# A nanobody against a DUF971 domain-containing protein

## The starting interface

The target was a DUF971 domain-containing protein from a Chloroflexota bacterium.

Target sequence: MMAAELGVENVELSAEGVTIHWTDGHTCFYTGKYLRINCACAECVEEWTNRKLLDPATIDANIMALDYLKIGRYALQFLWSDGHYTGIYPFTMLRMLCQHVDDEG

Starting nanobody (VHH): QVQLQESGGGLVQAGGSLRLSCAASGILDNVLAMAWYRQTPGKQRERIAIITSRGHIVYVDSVKGRFTISRDDAKNTMYLQMNSLIPEDTAVYYCNLTRLEDRRLEKFWGRGTQVTVSS

Backbone model:
């Protein structure tokens, strides 16, 4: 298969949020809260029903990603300022969540 | 500026222990976290342990139960106690510090200390 795989070139963390520069030239920005409330880990989403266990109202509007890890070639894992770290965000999920970025594709 | 100096690396037999230290100096306002990374030749640096300024601690699975990160705030020093070492732990270990500067995260790195675990 010669189709380009979705990859991350750079991740920038700030008080305003997370910016991801993708290898296909797209740039995506996520506020910290938006990204945090979309966590799909077993602590945040019930596995069998997909019911959201996390109440978004409990997440501080100023929540911030403090660090990240690249998981294989397919996902990112964030450490949040509330101590939460169990969320794994596949690149495909991050692209679906992408907010108001330079979209040329 | 922030300067980080690692120490405590060396050669140890499998099953042995080492304690790494990272002394931080310079402008230490708004520190958010300190972390240990390691790197083997030809591979990307891997974060193995992180401690936030609020005391949250996270380890990667490969070191859980064997490694312990801690801080001494009076000395501005972070430690990594490494027990039950295996040859796969052989790497250069780097100290990392993250602070918030002008609303952006800044990262600072030490020069690294070699850990070699012989079988």
């Amino acid at each position: 298969m010669m189709a380009a795989e979705l990859g991350v070139e750079n991740v920038e963390l700030s008080a305003e949020g997370v910016t991801i520069h993708w290898t296909d030239g797209h740039t995506c920005f996520y506020t910290g809260k938006y990204l945090r409330i979309n966590c799909a880990c077993a602590e945040c989403v019930e596995e069998w029903t997909n019911r959201k266990l996390l109440d978004p109202a409990t997440i501080d509007a100023n929540i911030m990603a403090l660090d990240y890890l690249k998981i294989g070639r397919y996902a990112l894992q964030f450490l949040w300022s509330d101590g939460h770290y169990t969320g794994i965000y596949p690149f495909t999920m991050l692209r679906m969540l992408c907010q108001h970025v330079d979209d040329e594709g | 500026q922030v300067q980080l100096q690692e120490s405590g690396g060396g050669l140890v037999q499998a099953g042995g222990s080492l304690r790494l230290s990272c002394a931080a100096s310079g402008i230490l306002d708004n520190v958010l976290a300190m972390a240990w990374y390691r790197q083997t030749p030809g591979k990307q640096r891997e974060r193995i342990a992180i401690i936030t300024s609020r005391g949250h601690i996270v380890y990667v699975d490969s070191v859980k139960g064997r490694f312990t990160i801690s801080r001494d705030d009076a000395k501005n020093t972070m430690y990594l106690q490494m027990n039950s070492l295996i040859p796969e732990d052989t790497a250069v270990y780097y100290c990392n510090l993250t602070r918030l500067e002008d609303r952006r995260l800044e990262k600072f790195w030490g020069r690294g200390t070699q850990v070699t675990v012989s079988s």

All structures and binding outcomes here were computed, and none was measured. Residues are numbered sequentially along each chain, without an antibody numbering scheme.

The nanobody began with CDR3 lying along the target's Leu13 to Glu16 stretch. Binder Leu105 and Arg103 made backbone-to-backbone hydrogen bonds with target Leu13 and Ala15, respectively. Arg103 also formed a salt bridge with target Glu16, while binder Leu100 rested on target Met64.

In the middle, binder Leu32, Thr52 and Leu105 gathered around target Leu66. Target Asp67 received salt bridges from binder Arg47 and Lys107 and a hydrogen bond from binder Tyr37. CDR2 covered the other side, with Ile50 against target Asp67 and Leu79, His56 against target Asp82 and Gly83, and Val58 against target Tyr85.

Each mutant carried one edit and was compared with the template, meaning the best design up to that point.

## Nonpolar contacts in the three loops

In a word, the prediction for p.Val58Ala was "worse". Binder Val58 had leaned on target Tyr85, and alanine touched both that residue and target Gly83. Contacts appeared elsewhere, including a hydrogen bond from the backbone of binder Tyr59 to target Tyr85, but binder Thr52 left target Leu66 and binder His56 left target Gly83. The smaller side chain may have let CDR2 settle less favorably. The template kept valine.

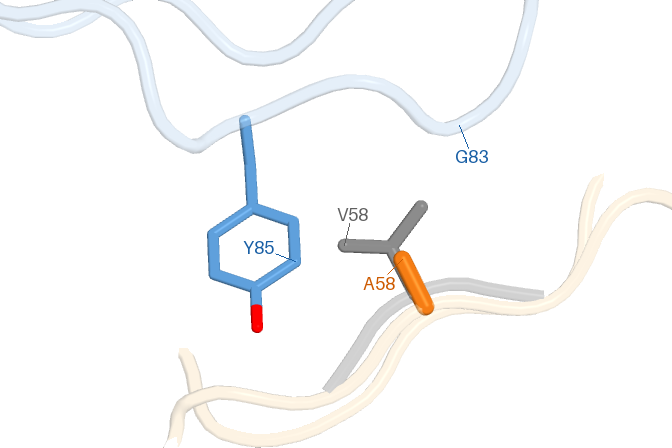
Close-up of p.Val58Ala by target Gly83 and Tyr85, with the old binder laid onto the new pose, the old side chain gray, the new one orange and target residues blue. Only one of the repeated predictions is pictured each time, with dashes for its possible hydrogen bonds; a bond that most other predictions lack is treated as absent in the text.

In the p.Leu32Val mutant, the predicted interaction with the target was strengthened. Valine met target Leu66 just as leucine had, and binder Leu105 lost its contact with target Ser14. The contacts did not explain the gain. This mutant became the template.

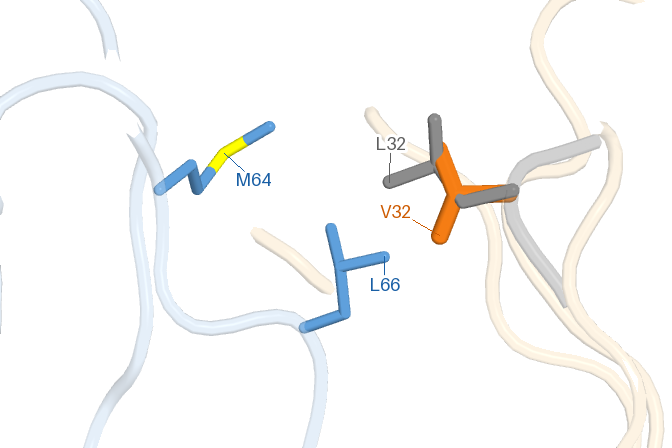
Close-up of p.Leu32Val with target Met64 and Leu66.

The modelled grip of p.Leu100Ile was far looser than the template's. Both side chains lay against target Met64. Binder His56 gained a hydrogen bond to the backbone of target Asp82, while binder Ile50 lost touch with target Asp67. Isoleucine branches closer to the backbone and may have strained CDR3, though the contacts hardly accounted for so large a drop. Leu100 stayed.

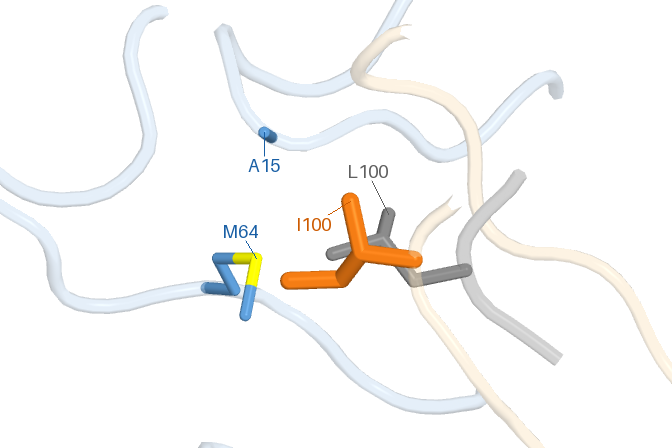
Close-up of p.Leu100Ile with target Ala15 and Met64.

## The CDR3 strand and the CDR2 edge

With p.Lys107Arg, binding was expected to be much poorer. Binder Lys107 had formed a salt bridge with target Asp67, but the arginine mutant could not be placed reliably on the target. Since the positive charge was retained, the broader guanidinium group probably fitted badly at an aspartate already paired with binder Arg47. Lysine was kept.

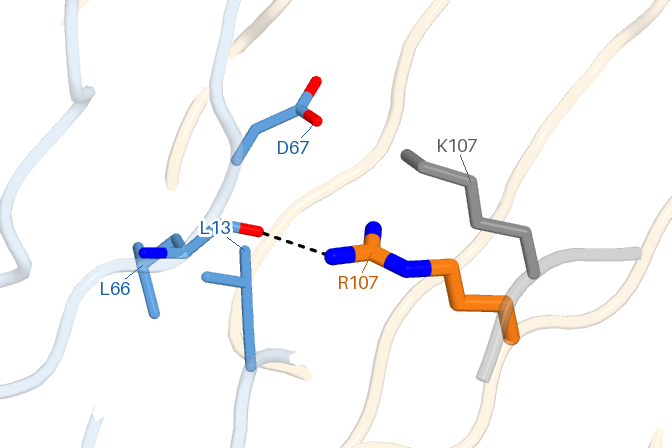
Close-up of p.Lys107Arg with target Leu13, Leu66 and Asp67.

The computed verdict on p.Leu105Asn was strongly detrimental. In the template, binder Leu105 nestled among target Leu13, Met64 and Leu66 while its backbone bonded to Leu13. Asparagine yielded no dependable binding mode. Its size is similar to leucine's, but its polar amide would be poorly compensated among those nonpolar neighbors. The edit was dropped.

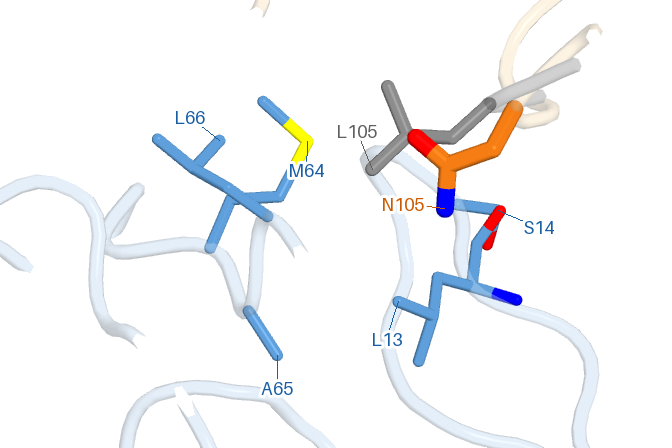
Close-up of p.Leu105Asn, laid onto the earlier design's pose, with target Leu13, Met64 and Leu66 among the residues drawn.

With p.His56Ser in place, predicted binding fell sharply. The binder's histidine ring had covered target Asp82 and Gly83, whereas serine only grazed them. Binder Ile50 also lost its contact with target Asp67. Serine seemed too short to cover this target loop, and His56 remained.

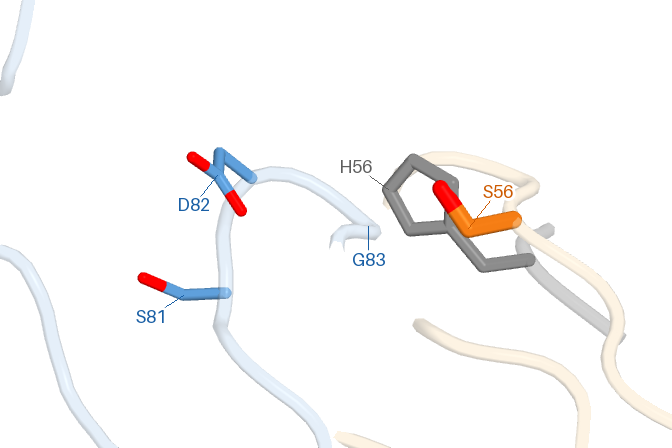
Close-up of p.His56Ser with target Ser81, Asp82 and Gly83.

Put briefly, p.Arg103Ala was predicted to be far worse. Binder Arg103 had bonded to the backbone of target Ala15, lain across Ala15 and Glu16, and paired with the Glu16 carboxylate. With alanine, no trustworthy complex emerged. Alanine can still make backbone hydrogen bonds, so the loss of arginine's charge and reach was the likelier cause. The template was unchanged.

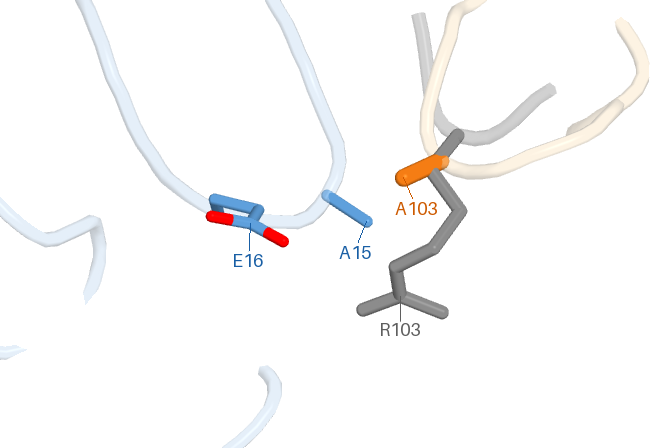
Close-up of p.Arg103Ala with target Ala15 and Glu16.

In the p.Leu105Ile mutant, the modelled interaction was weakened. Isoleucine still reached target Met64 and Leu66 but lost both the side-chain contact and the backbone bond with target Leu13. The nanobody shifted: its Val32 and Ala33 met target Leu79, and its Arg47 hydrogen-bonded to target Tyr85. Meanwhile Arg47 lost packing against target Asp67 and Leu69, as did binder Ile50 against Asp67. Hydrophobicity alone appeared insufficient here, and leucine was retained.

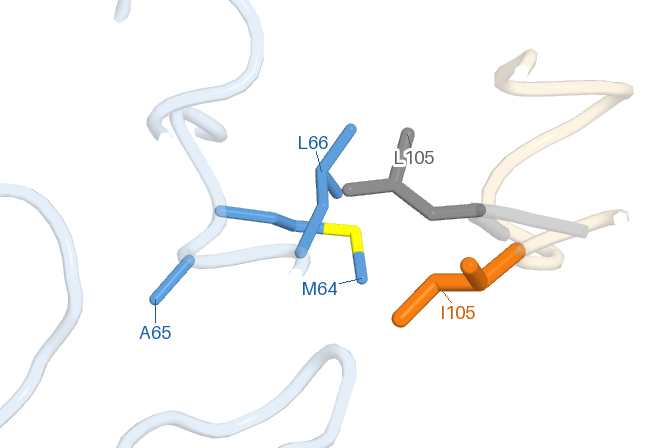
Close-up of p.Leu105Ile with target Met64, Ala65 and Leu66, the old binder laid onto the new pose.

## Around target Leu66 and Glu16

The predicted grip of p.Ala33Thr was tighter than before. Binder Ala33 had made no consistent target contact, but threonine reached target Leu66. Binder Arg47 lost some packing against target Asp67. The slightly larger side chain plausibly filled spare room beside the leucine, and this mutant, carrying Val32 and Thr33, became the template.

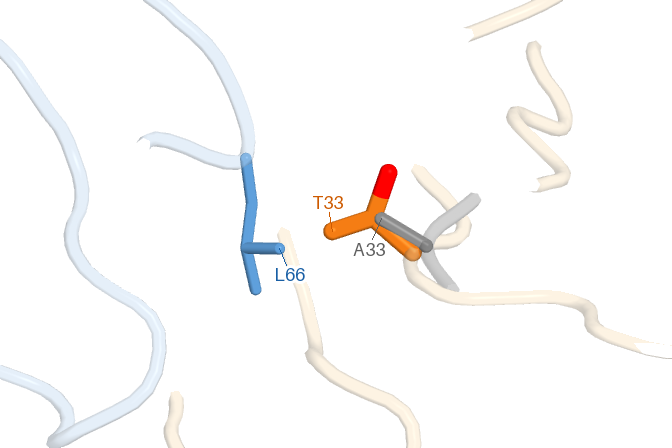
Close-up of p.Ala33Thr with target Leu66.

Making p.Arg103Trp was expected to leave binding much poorer. Tryptophan kept the backbone bond and packing with target Ala15 but lost all contact with target Glu16, including the salt bridge. Binder Thr52 also came away from target Leu66. Together with the alanine result, this suggested that position 103 needed a positive charge for which bulk could not substitute. Arg103 stayed.

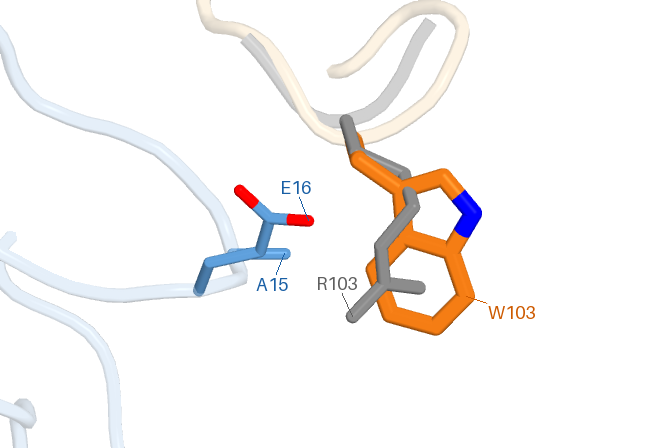
Close-up of p.Arg103Trp with target Ala15 and Glu16.

When p.Leu105Ile was tried on the Thr33 template, the computed verdict was strongly detrimental. Leucine had held the same three target residues, Leu13, Met64 and Leu66, and this time isoleucine gave no reliable placement at all. Its earlier branch point seemed ill suited to the site in both backgrounds. The edit was again set aside.

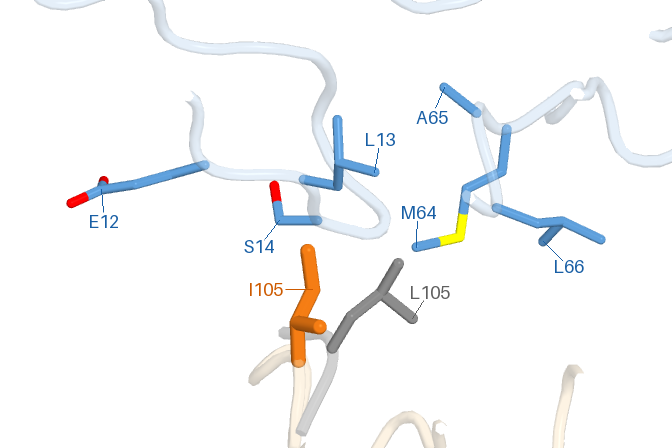
Close-up of p.Leu105Ile, laid onto the earlier design's pose, with target Leu13, Met64 and Leu66 among the residues drawn.

With p.Thr52Ser in place, modelled binding fell steeply. Binder Thr52 had rested against target Leu66. Serine instead hydrogen-bonded to target Asp67, with the nanobody docked differently. Threonine's extra methyl group may have helped fix the original orientation, and the new hydrogen bond did not make up for it. Threonine was kept.

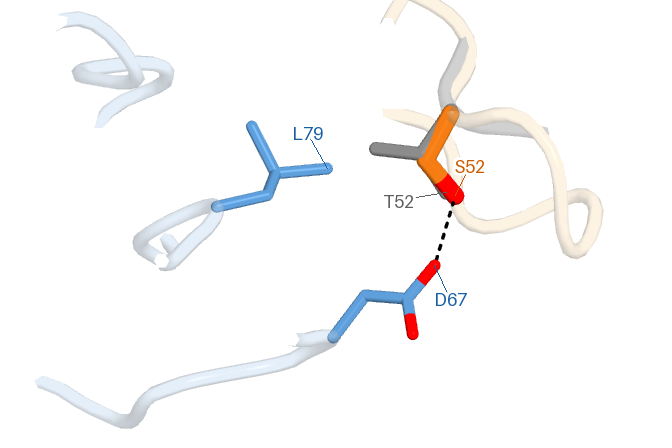
Close-up of p.Thr52Ser with target Asp67 and Leu79, the old binder laid onto the new pose.

The one-word prediction for p.Val32Met was "better". In this template, binder Val32 only brushed target Leu66, and methionine restored a full contact. Length alone was an unlikely explanation, since valine had earlier beaten the longer leucine. Methionine's flexible, unbranched chain may simply have fitted the space beside binder Thr33. The mutant with Met32 and Thr33 became the template.

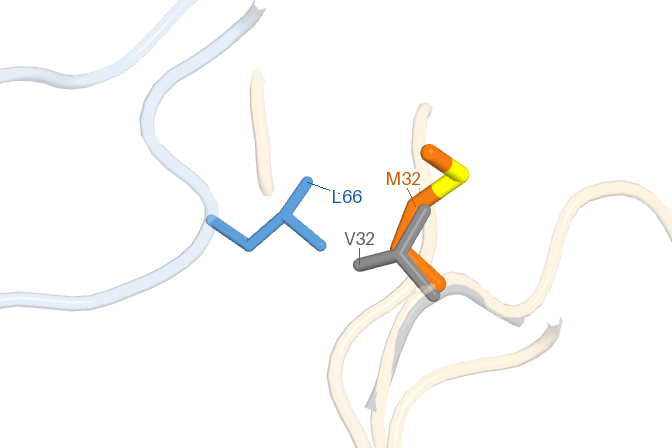
Close-up of p.Val32Met with target Leu66.

## CDR3 and the flanking target loops

In the p.Arg104Tyr mutant, the computed interaction was weakened. Binder Arg104 had only skimmed target Leu13 and Ser14, whereas tyrosine settled against Ser14. That closer contact did not explain the decline, although losing a positive charge near an acidic stretch of the target might have contributed. Arg104 remained.

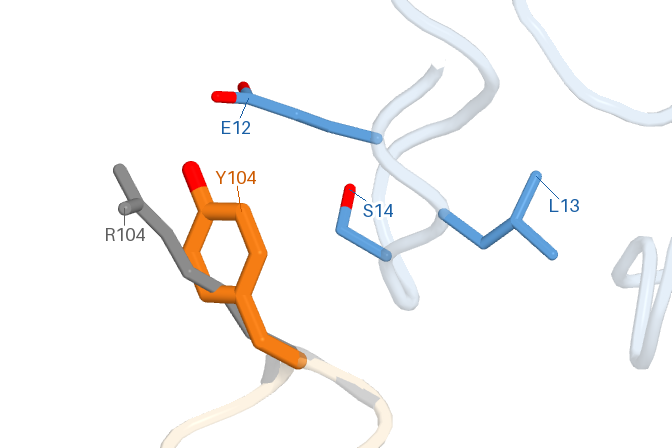
Close-up of p.Arg104Tyr with target Glu12, Leu13 and Ser14.

The expected grip of p.Thr98Lys was far looser than before. Binder Thr98 had made only glancing contact with target Leu66. Lysine formed a salt bridge with target Asp67, but binder Lys107 lost its own. The new charge apparently displaced an existing partner, and may have crowded a spot that was already positive. The edit was discarded.

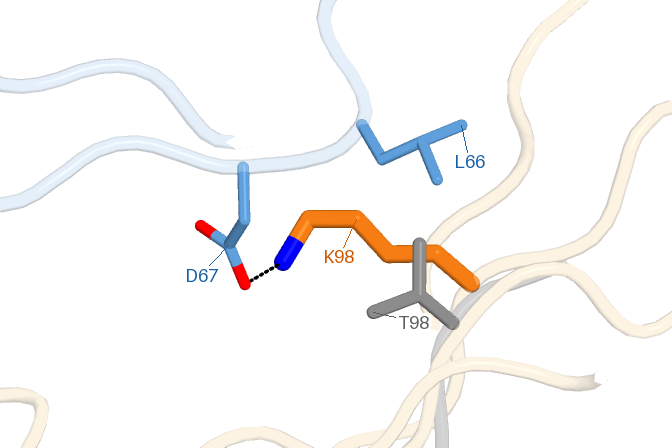
Close-up of p.Thr98Lys with target Leu66 and Asp67.

With p.His56Ile, binding was predicted to be poorer. Isoleucine kept the contact with target Gly83 but lost the one with target Asp82. Like serine, it covered less of this loop than histidine, whose flat, polar ring probably suited both the glycine and its acidic neighbor. The template kept His56.

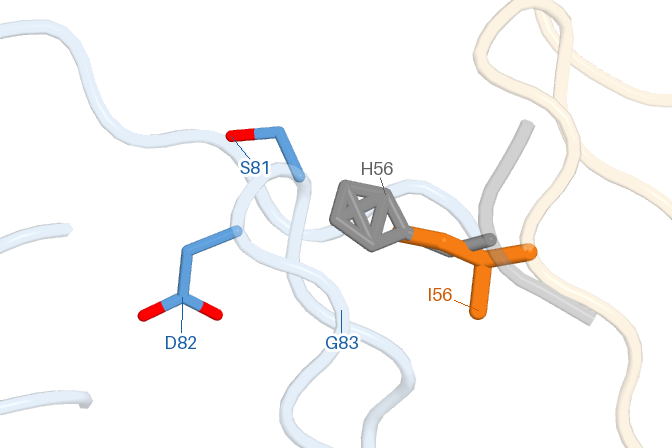
Close-up of p.His56Ile with target Ser81, Asp82 and Gly83.

The modelled verdict on p.Leu105Gly was strongly detrimental. Glycine removed the side chain that had bridged target Leu13, Met64 and Leu66, and no credible docked structure resulted. Added flexibility may also have loosened the backbone pairing with target Leu13. As with asparagine and isoleucine, the result pointed to a need for leucine's particular nonpolar shape, and Leu105 stayed.

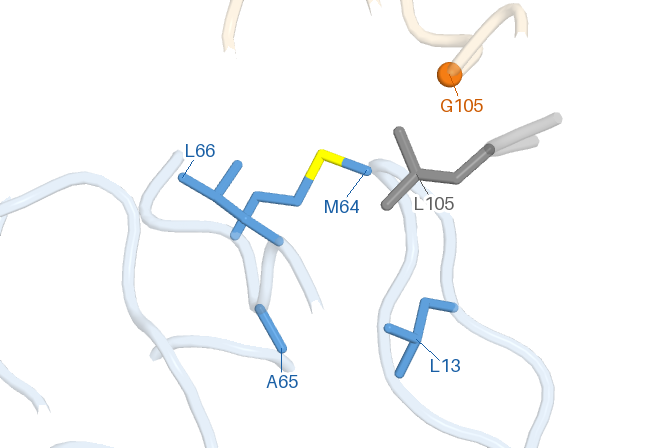
Close-up of p.Leu105Gly, laid onto the earlier design's pose, with target Leu13, Met64, Ala65 and Leu66.

## The resulting complex

The best design was p.Leu32Met+p.Ala33Thr relative to the start, with position 32 having passed through valine. It was predicted to bind far better than the starting nanobody, and its interface was modelled with confidence.

Final sequence: QVQLQESGGGLVQAGGSLRLSCAASGILDNVMTMAWYRQTPGKQRERIAIITSRGHIVYVDSVKGRFTISRDDAKNTMYLQMNSLIPEDTAVYYCNLTRLEDRRLEKFWGRGTQVTVSS

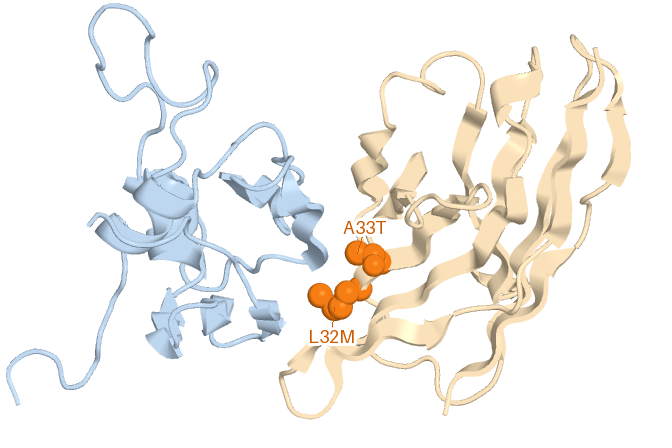
The whole final complex, with the target pale blue, the binder pale orange and the side chains that differ from the start as orange spheres.

## What this target wants

The predictions favored close, well-shaped packing around target Leu66, supplied by binder Met32, Thr33, Thr52 and Leu105. Every gain came from CDR1 positions 32 and 33. Leucine was preferred at binder position 105, where it bridged target Leu13, Met64 and Leu66, and at position 100, against target Met64.

They also favored CDR3 backbone pairing with target Leu13 and Ala15, binder Arg103 opposite target Glu16, and binder Lys107 and Arg47 at target Asp67. In CDR2, the preferred residues were His56 over target Asp82 and Gly83, and Val58 on target Tyr85. Binder Ile50 contacted target Asp67 and Leu79 but, like Arg47, was never varied.

The models argued against trimming side chains at binder positions 52, 56, 58, 103 or 105, putting a polar group at 105, replacing the arginines at 103 or 104 with aromatics, and adding a competing lysine at 98. Even conservative swaps, leucine to isoleucine or lysine to arginine, were predicted to be costly at these established contacts.